Biochemist: One glutamate stands out on this target, because an aspartate of the binder sits right beside it. The target is an antitoxin Xre/MbcA/ParS-like toxin-binding domain-containing protein from Flavobacteriaceae, and the binder is a nanobody.
Target sequence: MQDLKKELIDLKKYGESVFEDKTNFEKWLKTKSKALGGITPESLLNSARGIQKVMDALGRIEHGILA
Starting nanobody: QVQLQESGGGLVQAGGSLRLSCAASGSILGSLLTGWYRQAPGKQRELLASIILFDATDYADSVKDRFTISRDNAKNTVYLQINSLKPEDTAVYYCNSLIEEEDDDLEDYWGQGTQVTVSS

Folding the sequences together gives this model.
Amino acid sequence: MQDLKKELIDLKKYGESVFEDKTNFEKWLKTKSKALGGITPESLLNSARGIQKVMDALGRIEHGILA
Amino acid sequence: QVQLQESGGGLVQAGGSLRLSCAASGSILGSLLTGWYRQAPGKQRELLASIILFDATDYADSVKDRFTISRDNAKNTVYLQINSLKPEDTAVYYCNSLIEEEDDDLEDYWGQGTQVTVSS
């Protein structure tokens, strides 16, 4: 079992920065995403690979790729 | 400041069950990650189970079938249900929570631990 603390800290800081609103980021985490294959971002947070997929999705949002 | 206190440990016969509690003195709602660890004498501390943000959970393979982590937000408490206990589960069990403080800093809190002793 991996210790994912650092990855989750980085994710939280980045996601809140991208949305500029903690509530909107949390809502996004709970909402099924077509970009992630119809699952919630939160459901991916139990592995380093899943966290990276969510980080990549946030990067696309930040840079307007999925606007 | 948050304080974490474990309880529910004790002496139990092999095959038995215990429910460990990790009570927080403040709100656990700001918790990014809460985990249960154990450490036997002379061994490295081992992560057993975690609850992430709202509902995501993860378990070590060695305990996946027997342990269940859960949270009661109204009581600011995280539980670890530990079933089908074996002598090799004997250890001090600790909870750890990564909680956002008022200044948006994430702080890492540890409880003092609760002893679980499983007799054959």
Residues are numbered sequentially along each chain. The glutamate is the target's Glu42. What surrounds it?

Structural biologist: The binder's Asp55, in CDR2, brings a like charge close to Glu42, yet its backbone also hydrogen-bonds to it. Phe54 next door does the same through its backbone, while its ring lies against the target's Glu26, Leu29, Lys30 and Glu42. Elsewhere the site is rich in lysines, with greasy patches at Leu8, Ile9 and Leu45. Everything here, structures and binding effects alike, is computed, not measured.

Biochemist: Start with D58L, in CDR2. Asp58 touches the target's Met1 and Asn46. What does leucine do?

Structural biologist: This design is predicted to bind about as well as the baseline, which stays. Leu58 meets Met1 and Leu4 but leaves Asn46, and the binder's Asp104 loses its salt bridge with Lys22. The new nonpolar contact is probably offset by such losses.

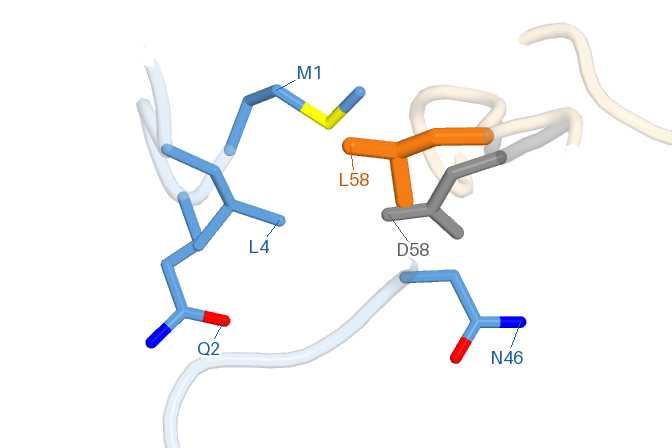
Close-up of D58L near the target's Met1, Gln2, Leu4 and Asn46, with the old side chain in gray, the new one in orange and the target's residues in blue. Only one of the repeated predictions is pictured each time, with dashes for its possible hydrogen bonds; the text goes by what most predictions agree on, which may be fewer bonds.

Biochemist: Next, a group: L32I in CDR1, D55G in CDR2, and L98M and L106F in CDR3. Leu32, Leu98 and Leu106 all touch Ile9, and Asp55 is the neighbor of Glu42.

Structural biologist: It ranks worse, so the baseline holds. The model gives no dependable placement for this design, so contacts can't explain the result, and none of the mutations can be singled out.

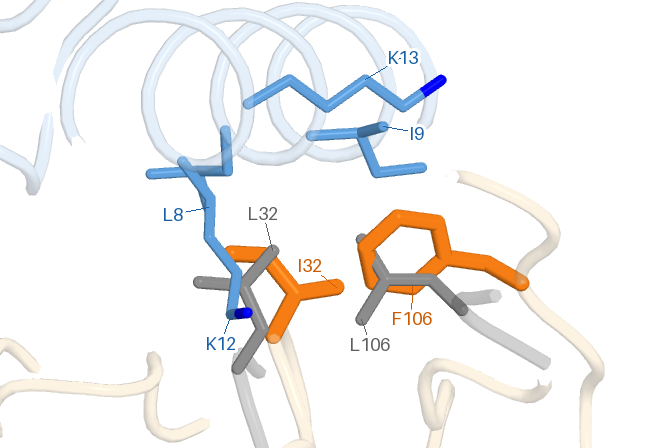
Close-up of L32I and L106F, with the target's Leu8, Ile9, Lys12 and Lys13.

Biochemist: Back to position 58, with D58S. Serine is small and uncharged.

Structural biologist: No real change by the score, and the baseline is kept. Ser58 only grazes Met1 and Asn46, and the binder's Leu33 loses Leu8. Aspartate's own contacts here probably contribute little.

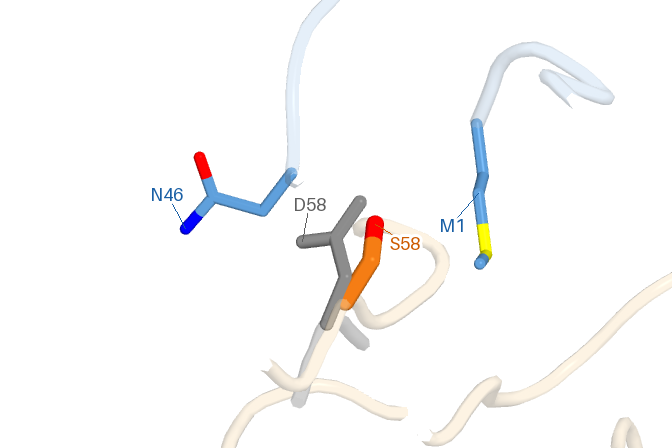
Close-up of D58S beside the target's Met1 and Asn46.

Biochemist: What about L53F, in CDR2? Leu53 touches only Leu45, and phenylalanine is larger and aromatic.

Structural biologist: It comes out level with the baseline, which is not replaced. Phe53 reaches Leu11, Lys12 and Leu29 as well as Leu45, while Leu33 again loses Leu8. The contacts don't explain why the wider reach brings no predicted gain.

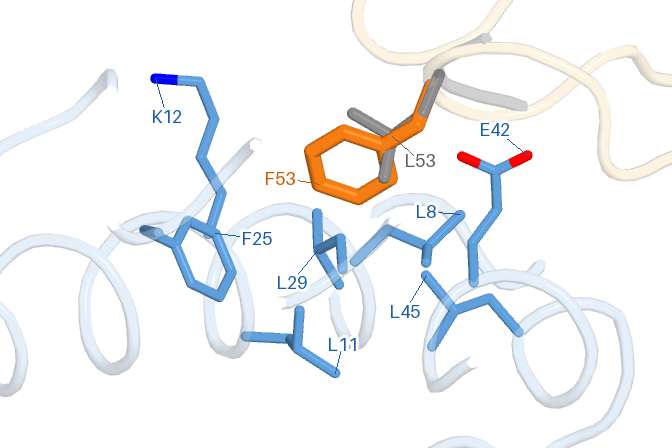
Close-up of L53F among the target's Leu8, Leu11, Lys12, Phe25, Leu29, Glu42 and Leu45.

Biochemist: Now L33I, F54L, D55Y and D108S together. Leu33 touches Lys5 and Leu8, and Asp108, in CDR3, forms a salt bridge with Lys5.

Structural biologist: The combination is computed to be neutral, and the baseline stands. Ile33 keeps Leu8 but not Lys5, Leu54 keeps only its backbone hydrogen bond to Glu42, and Ser108 loses the salt bridge. Tyr55 rests against Glu42 without a negative charge, which may offset some of those losses, though the design can't separate the effects.

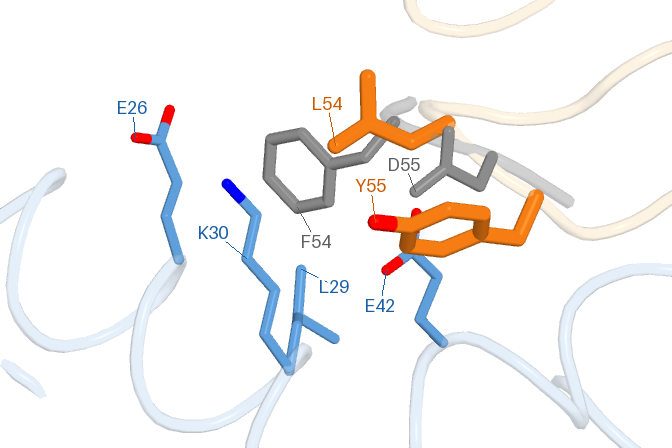
Close-up of F54L and D55Y, with the target's Glu26, Leu29, Lys30 and Glu42.

Biochemist: E102R reverses a charge in CDR3. Glu102 has no steady contact with the target.

Structural biologist: The prediction barely registers it, and the baseline remains. Arg102 finds no steady contact either, which fits a side chain too remote to matter much.

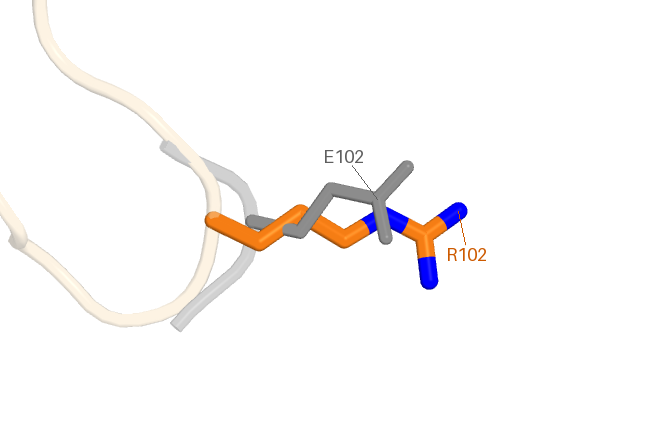
Close-up of E102R, where no target residue is close enough to be drawn.

Biochemist: And A56L, in CDR2? Ala56 makes only slight contact with Glu42.

Structural biologist: This one is predicted to strengthen binding by a large margin, and it becomes the new baseline. Leu56 lies against Glu42, Ser43, Leu45 and Asn46. It is the only mutation, so the gain belongs to it, probably because the larger nonpolar side chain covers Leu45.

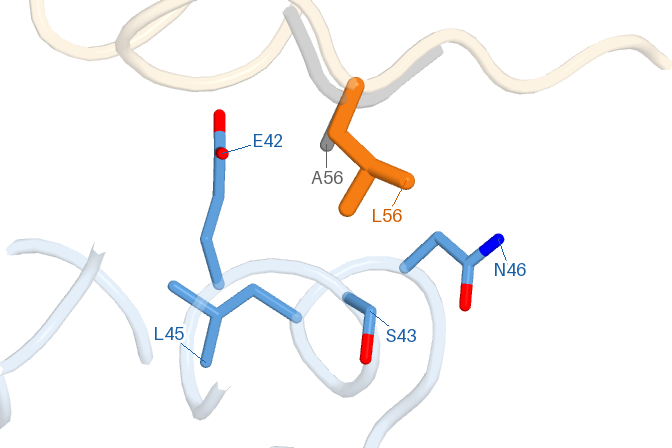
Close-up of A56L with the target's Glu42, Ser43, Leu45 and Asn46.

Biochemist: With Leu56 in place, try L33F in CDR1 together with D58L.

Structural biologist: The pair ranks better and is carried forward. Phe33 adds Asp3 to Lys5 and Leu8, while Leu58 now touches Asn46 rather than Met1. Phenylalanine's larger surface may help. D58L alone was neutral on the starting design, but that doesn't settle how the two share credit here.

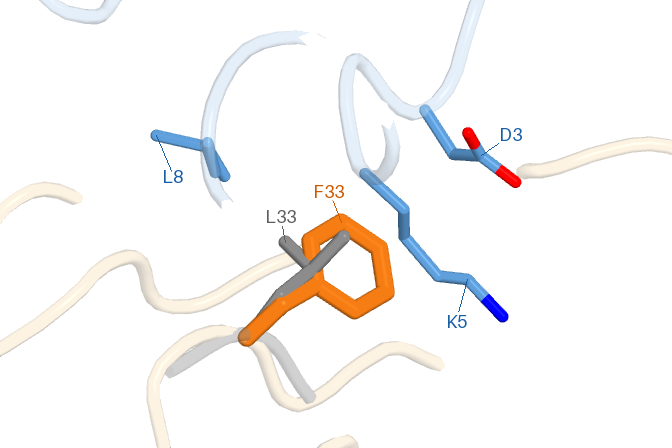
Close-up of L33F beside the target's Asp3, Lys5 and Leu8.

Biochemist: Next, Y59L and N96D. Tyr59, in CDR2, just reaches Met1, and Asn96, in CDR3, hydrogen-bonds to Lys5.

Structural biologist: They leave the predicted binding essentially where it was, so the baseline doesn't move. Asp96 exchanges the hydrogen bond for a salt bridge with Lys5, and Leu59 touches Met1 as lightly as tyrosine did. Either polar partner seems to suit the lysine.

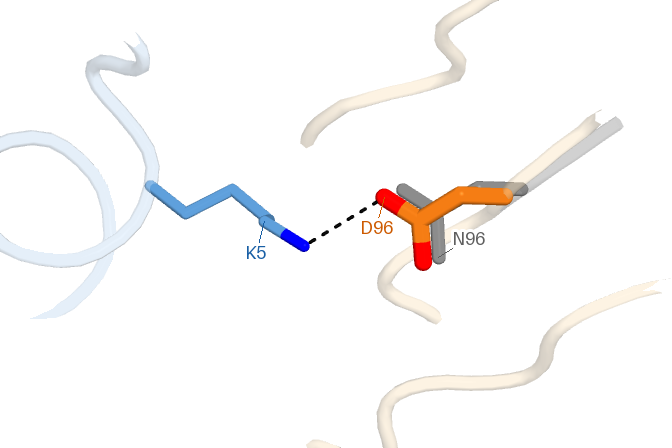
Close-up of N96D facing the target's Lys5.

Biochemist: Consider L32V, F33D, L56V and D103Y. This shortens two leucines, puts an acid near Lys5 and changes a CDR3 residue that has no steady contact.

Structural biologist: It is computed to be strongly unfavorable, and the baseline is retained. Asp33 does form a salt bridge with Lys5 but loses Asp3 and Leu8. Val32 keeps only Ile9, Val56 gives up Glu42 and Asn46, and the whole pose shifts. Lost nonpolar surface is a likely cause, though no single mutation can be blamed.

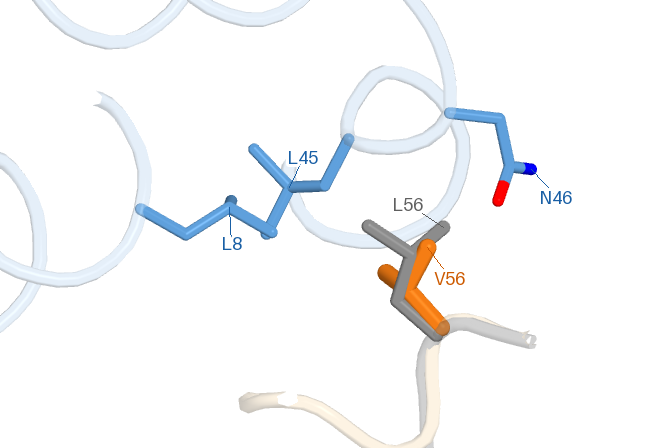
Close-up of L56V near the target's Leu8, Leu45 and Asn46, with the old binder laid onto the new pose.

Biochemist: Then take L32V by itself. Leu32 touches Leu8, Ile9 and Lys12.

Structural biologist: Alone, it falls far behind in the prediction, and the baseline stays. Val32 keeps Lys12 but loses Leu8 and Ile9, and Phe33 also loses Leu8. The shorter side chain probably covers this greasy patch less well.

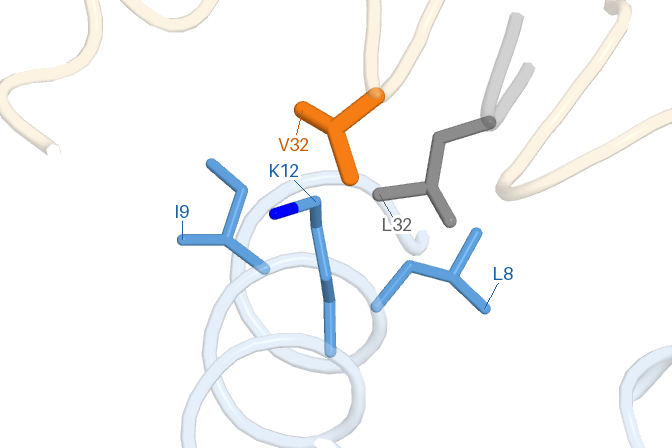
Close-up of L32V with the target's Leu8, Ile9 and Lys12.

Biochemist: D108N removes the charge that pairs with Lys5 but keeps a similar size.

Structural biologist: Binding is predicted to hold steady, and so does the baseline. Asn108 has only a faint contact with Lys5. The salt bridge therefore seems to add little, in line with the neutral group that carried D108S.

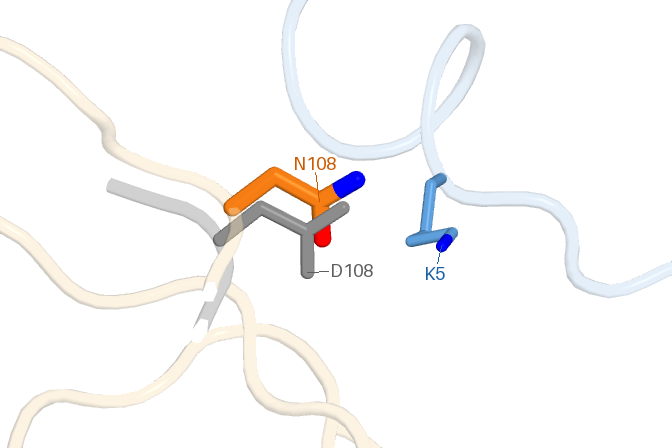
Close-up of D108N beside the target's Lys5.

Biochemist: Now L56I with L58D. One reshapes a nonpolar side chain, and the other restores the original aspartate.

Structural biologist: The pair is inferior by the score, and by a lot, so the baseline keeps its place. Ile56 holds Glu42 and Asn46 but loses Leu45, while Asp58 touches Met1 and Asn46. Losing Leu45 may matter, but the contacts explain only part of so large a drop, and the two mutations aren't separated.

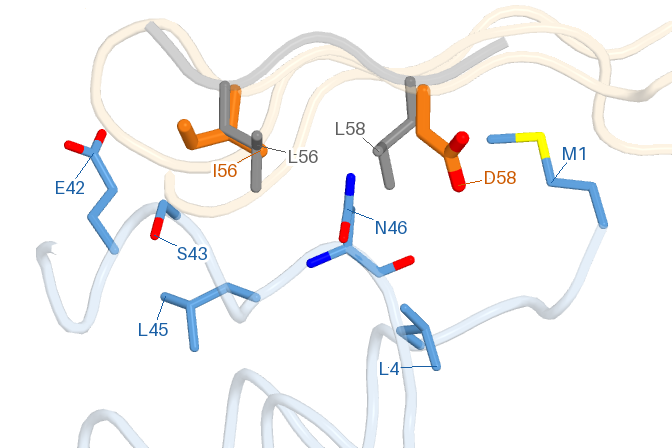
Close-up of L56I and L58D, with the target's Met1, Leu4, Glu42, Ser43, Leu45 and Asn46.

Biochemist: Try F33L, F54Y, L56Y and L106V. Two of these bring in tyrosine, whose ring carries a hydroxyl.

Structural biologist: This design is predicted to weaken binding, and the baseline survives. Tyr54 gains a hydrogen bond to Glu16 and meets Lys22 and Phe25, but loses Lys30 and Glu42. Tyr56 misses Leu45, Leu33 has little hold on Leu8, and Val106 keeps Ile9 but not Lys12. The new polar contacts probably don't repay the nonpolar ones lost.

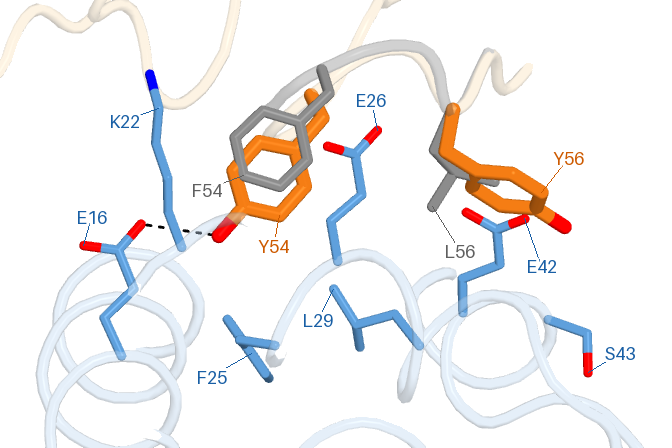
Close-up of F54Y and L56Y near the target's Glu16, Lys22, Phe25, Glu26, Leu29, Glu42 and Ser43, with the old binder laid onto the new pose.

Biochemist: F54D and Y59I would offer Lys30 an acid in place of the aromatic ring.

Structural biologist: It comes out behind, leaving the baseline in force. Asp54 does form a salt bridge with Lys30, but contact with Glu26, Leu29 and Glu42 disappears. Ile59 touches Met1 as lightly as tyrosine did. One charge pair probably can't replace the ring's broad surface, though Y59I was changed too.

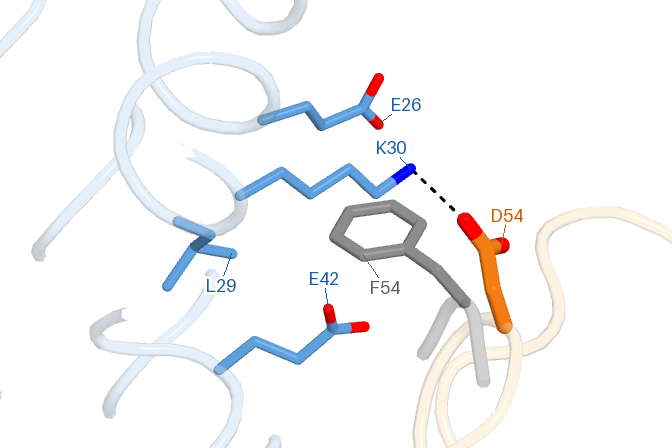
Close-up of F54D with the target's Glu26, Leu29, Lys30 and Glu42.

Biochemist: Repeat the earlier group of F33L, F54Y and L106V, but with L56G instead of L56Y.

Structural biologist: It ranks far worse than the baseline, which carries on. Gly56 has only a backbone hydrogen bond to Glu42, while Tyr54 again reaches Glu16. The tyrosine version fell less far, and the two designs differ only at position 56, so the missing side chain probably accounts for the extra loss.

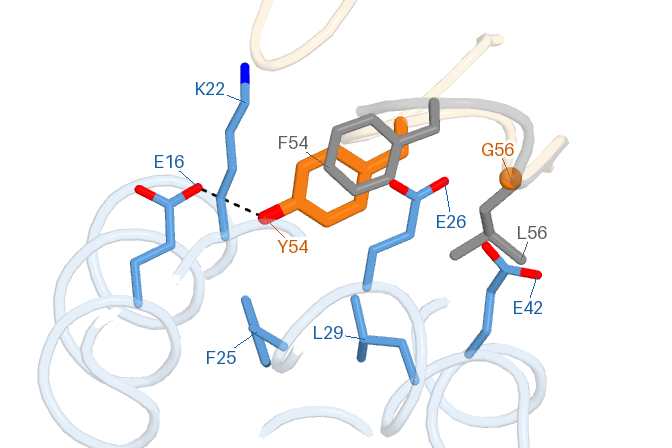
Close-up of F54Y and L56G with the target's Glu16, Lys22, Phe25, Glu26, Leu29 and Glu42, with the old binder laid onto the new pose.

Biochemist: F33G and L106A trim two nonpolar side chains, one in CDR1 and one in CDR3.

Structural biologist: The prediction turns sharply against it, and the baseline is unchanged. No reliable placement emerges, so there are no contacts to interpret. Losing so much nonpolar surface is a plausible reason, but the two mutations can't be told apart.

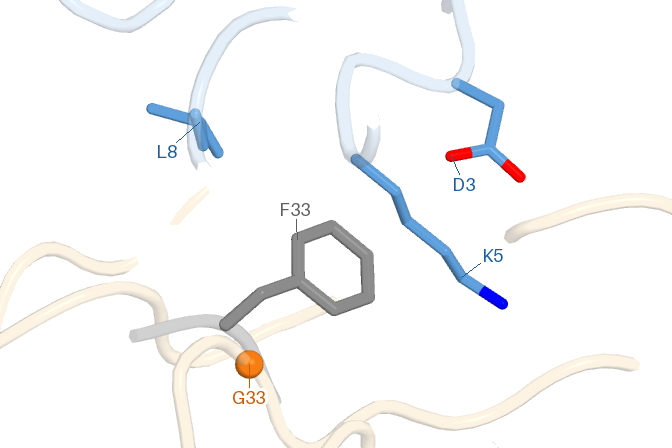
Close-up of F33G near the target's Asp3, Lys5 and Leu8.

Biochemist: Next, L32V, E100L, D103N and L106V. Glu100, in CDR3, forms salt bridges with Lys12 and Lys22 but lies near the like-charged Glu16.

Structural biologist: This group is predicted to strengthen binding, and it becomes the new baseline. Leu100 gives up the salt bridges and lies against Lys12 and Lys13. Val32 this time keeps Leu8, Ile9 and Lys12, Val106 keeps Ile9, and Asn103 has no steady contact. Removing the negative charge near Glu16 may help, but no mutation here is isolated.

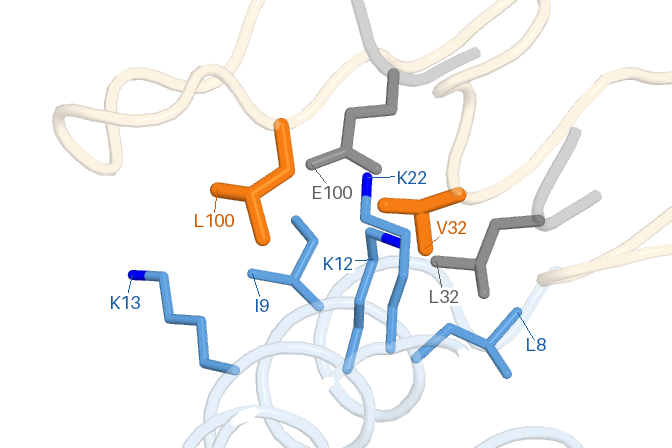
Close-up of L32V and E100L with the target's Leu8, Ile9, Lys12, Lys13 and Lys22.

Biochemist: So which design is best overall?

Structural biologist: That one. It carries L32V, L33F, A56L, D58L, E100L, D103N and L106V, and it is predicted to bind far better than the starting nanobody.
Final nanobody: QVQLQESGGGLVQAGGSLRLSCAASGSILGSVFTGWYRQAPGKQRELLASIILFDLTLYADSVKDRFTISRDNAKNTVYLQINSLKPEDTAVYYCNSLILEENDDVEDYWGQGTQVTVSS

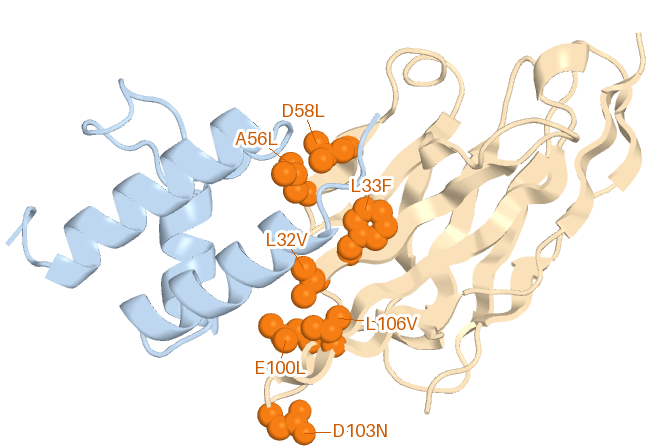
The whole final complex, with the target in pale blue, the binder in pale orange and the side chains that differ from the start as orange spheres.

Biochemist: What does this target want from a binder?

Structural biologist: Above all, the predictions favor leucine at position 56, against Glu42 and Leu45. That is the clearest lesson, because A56L was tested alone. Valine, isoleucine, tyrosine and glycine there all appeared in designs that ranked worse, though always alongside other mutations.

At position 33, phenylalanine beside Asp3 and Lys5 is favored, with less certainty, since it arrived with D58L. Aspartate and glycine there came only in groups that did much worse. Position 54 favors a broad aromatic surface over Glu26 and Leu29. Tyrosine and aspartate featured in weaker designs, although leucine was tolerated in a neutral group on the starting design.

Biochemist: And positions 32, 100 and 106?

Structural biologist: They want nonpolar side chains, but they depend on context. Val32 was poor alone and acceptable in the final group, where it kept its contacts with Leu8 and Ile9. Val106 likewise appears in both weaker and stronger designs. Leu100 has support only from that final group.

Biochemist: Where is there freedom, and what should be avoided?

Structural biologist: Around Lys5, asparagine or aspartate at 96 seems to serve, and the charge at 108 looks dispensable. Position 102 appears free to vary. The predictions advise against trading nonpolar cover for a single salt bridge, as the groups with F33D and F54D did, and against trimming the side chains that cover Leu8, Ile9 and Leu45.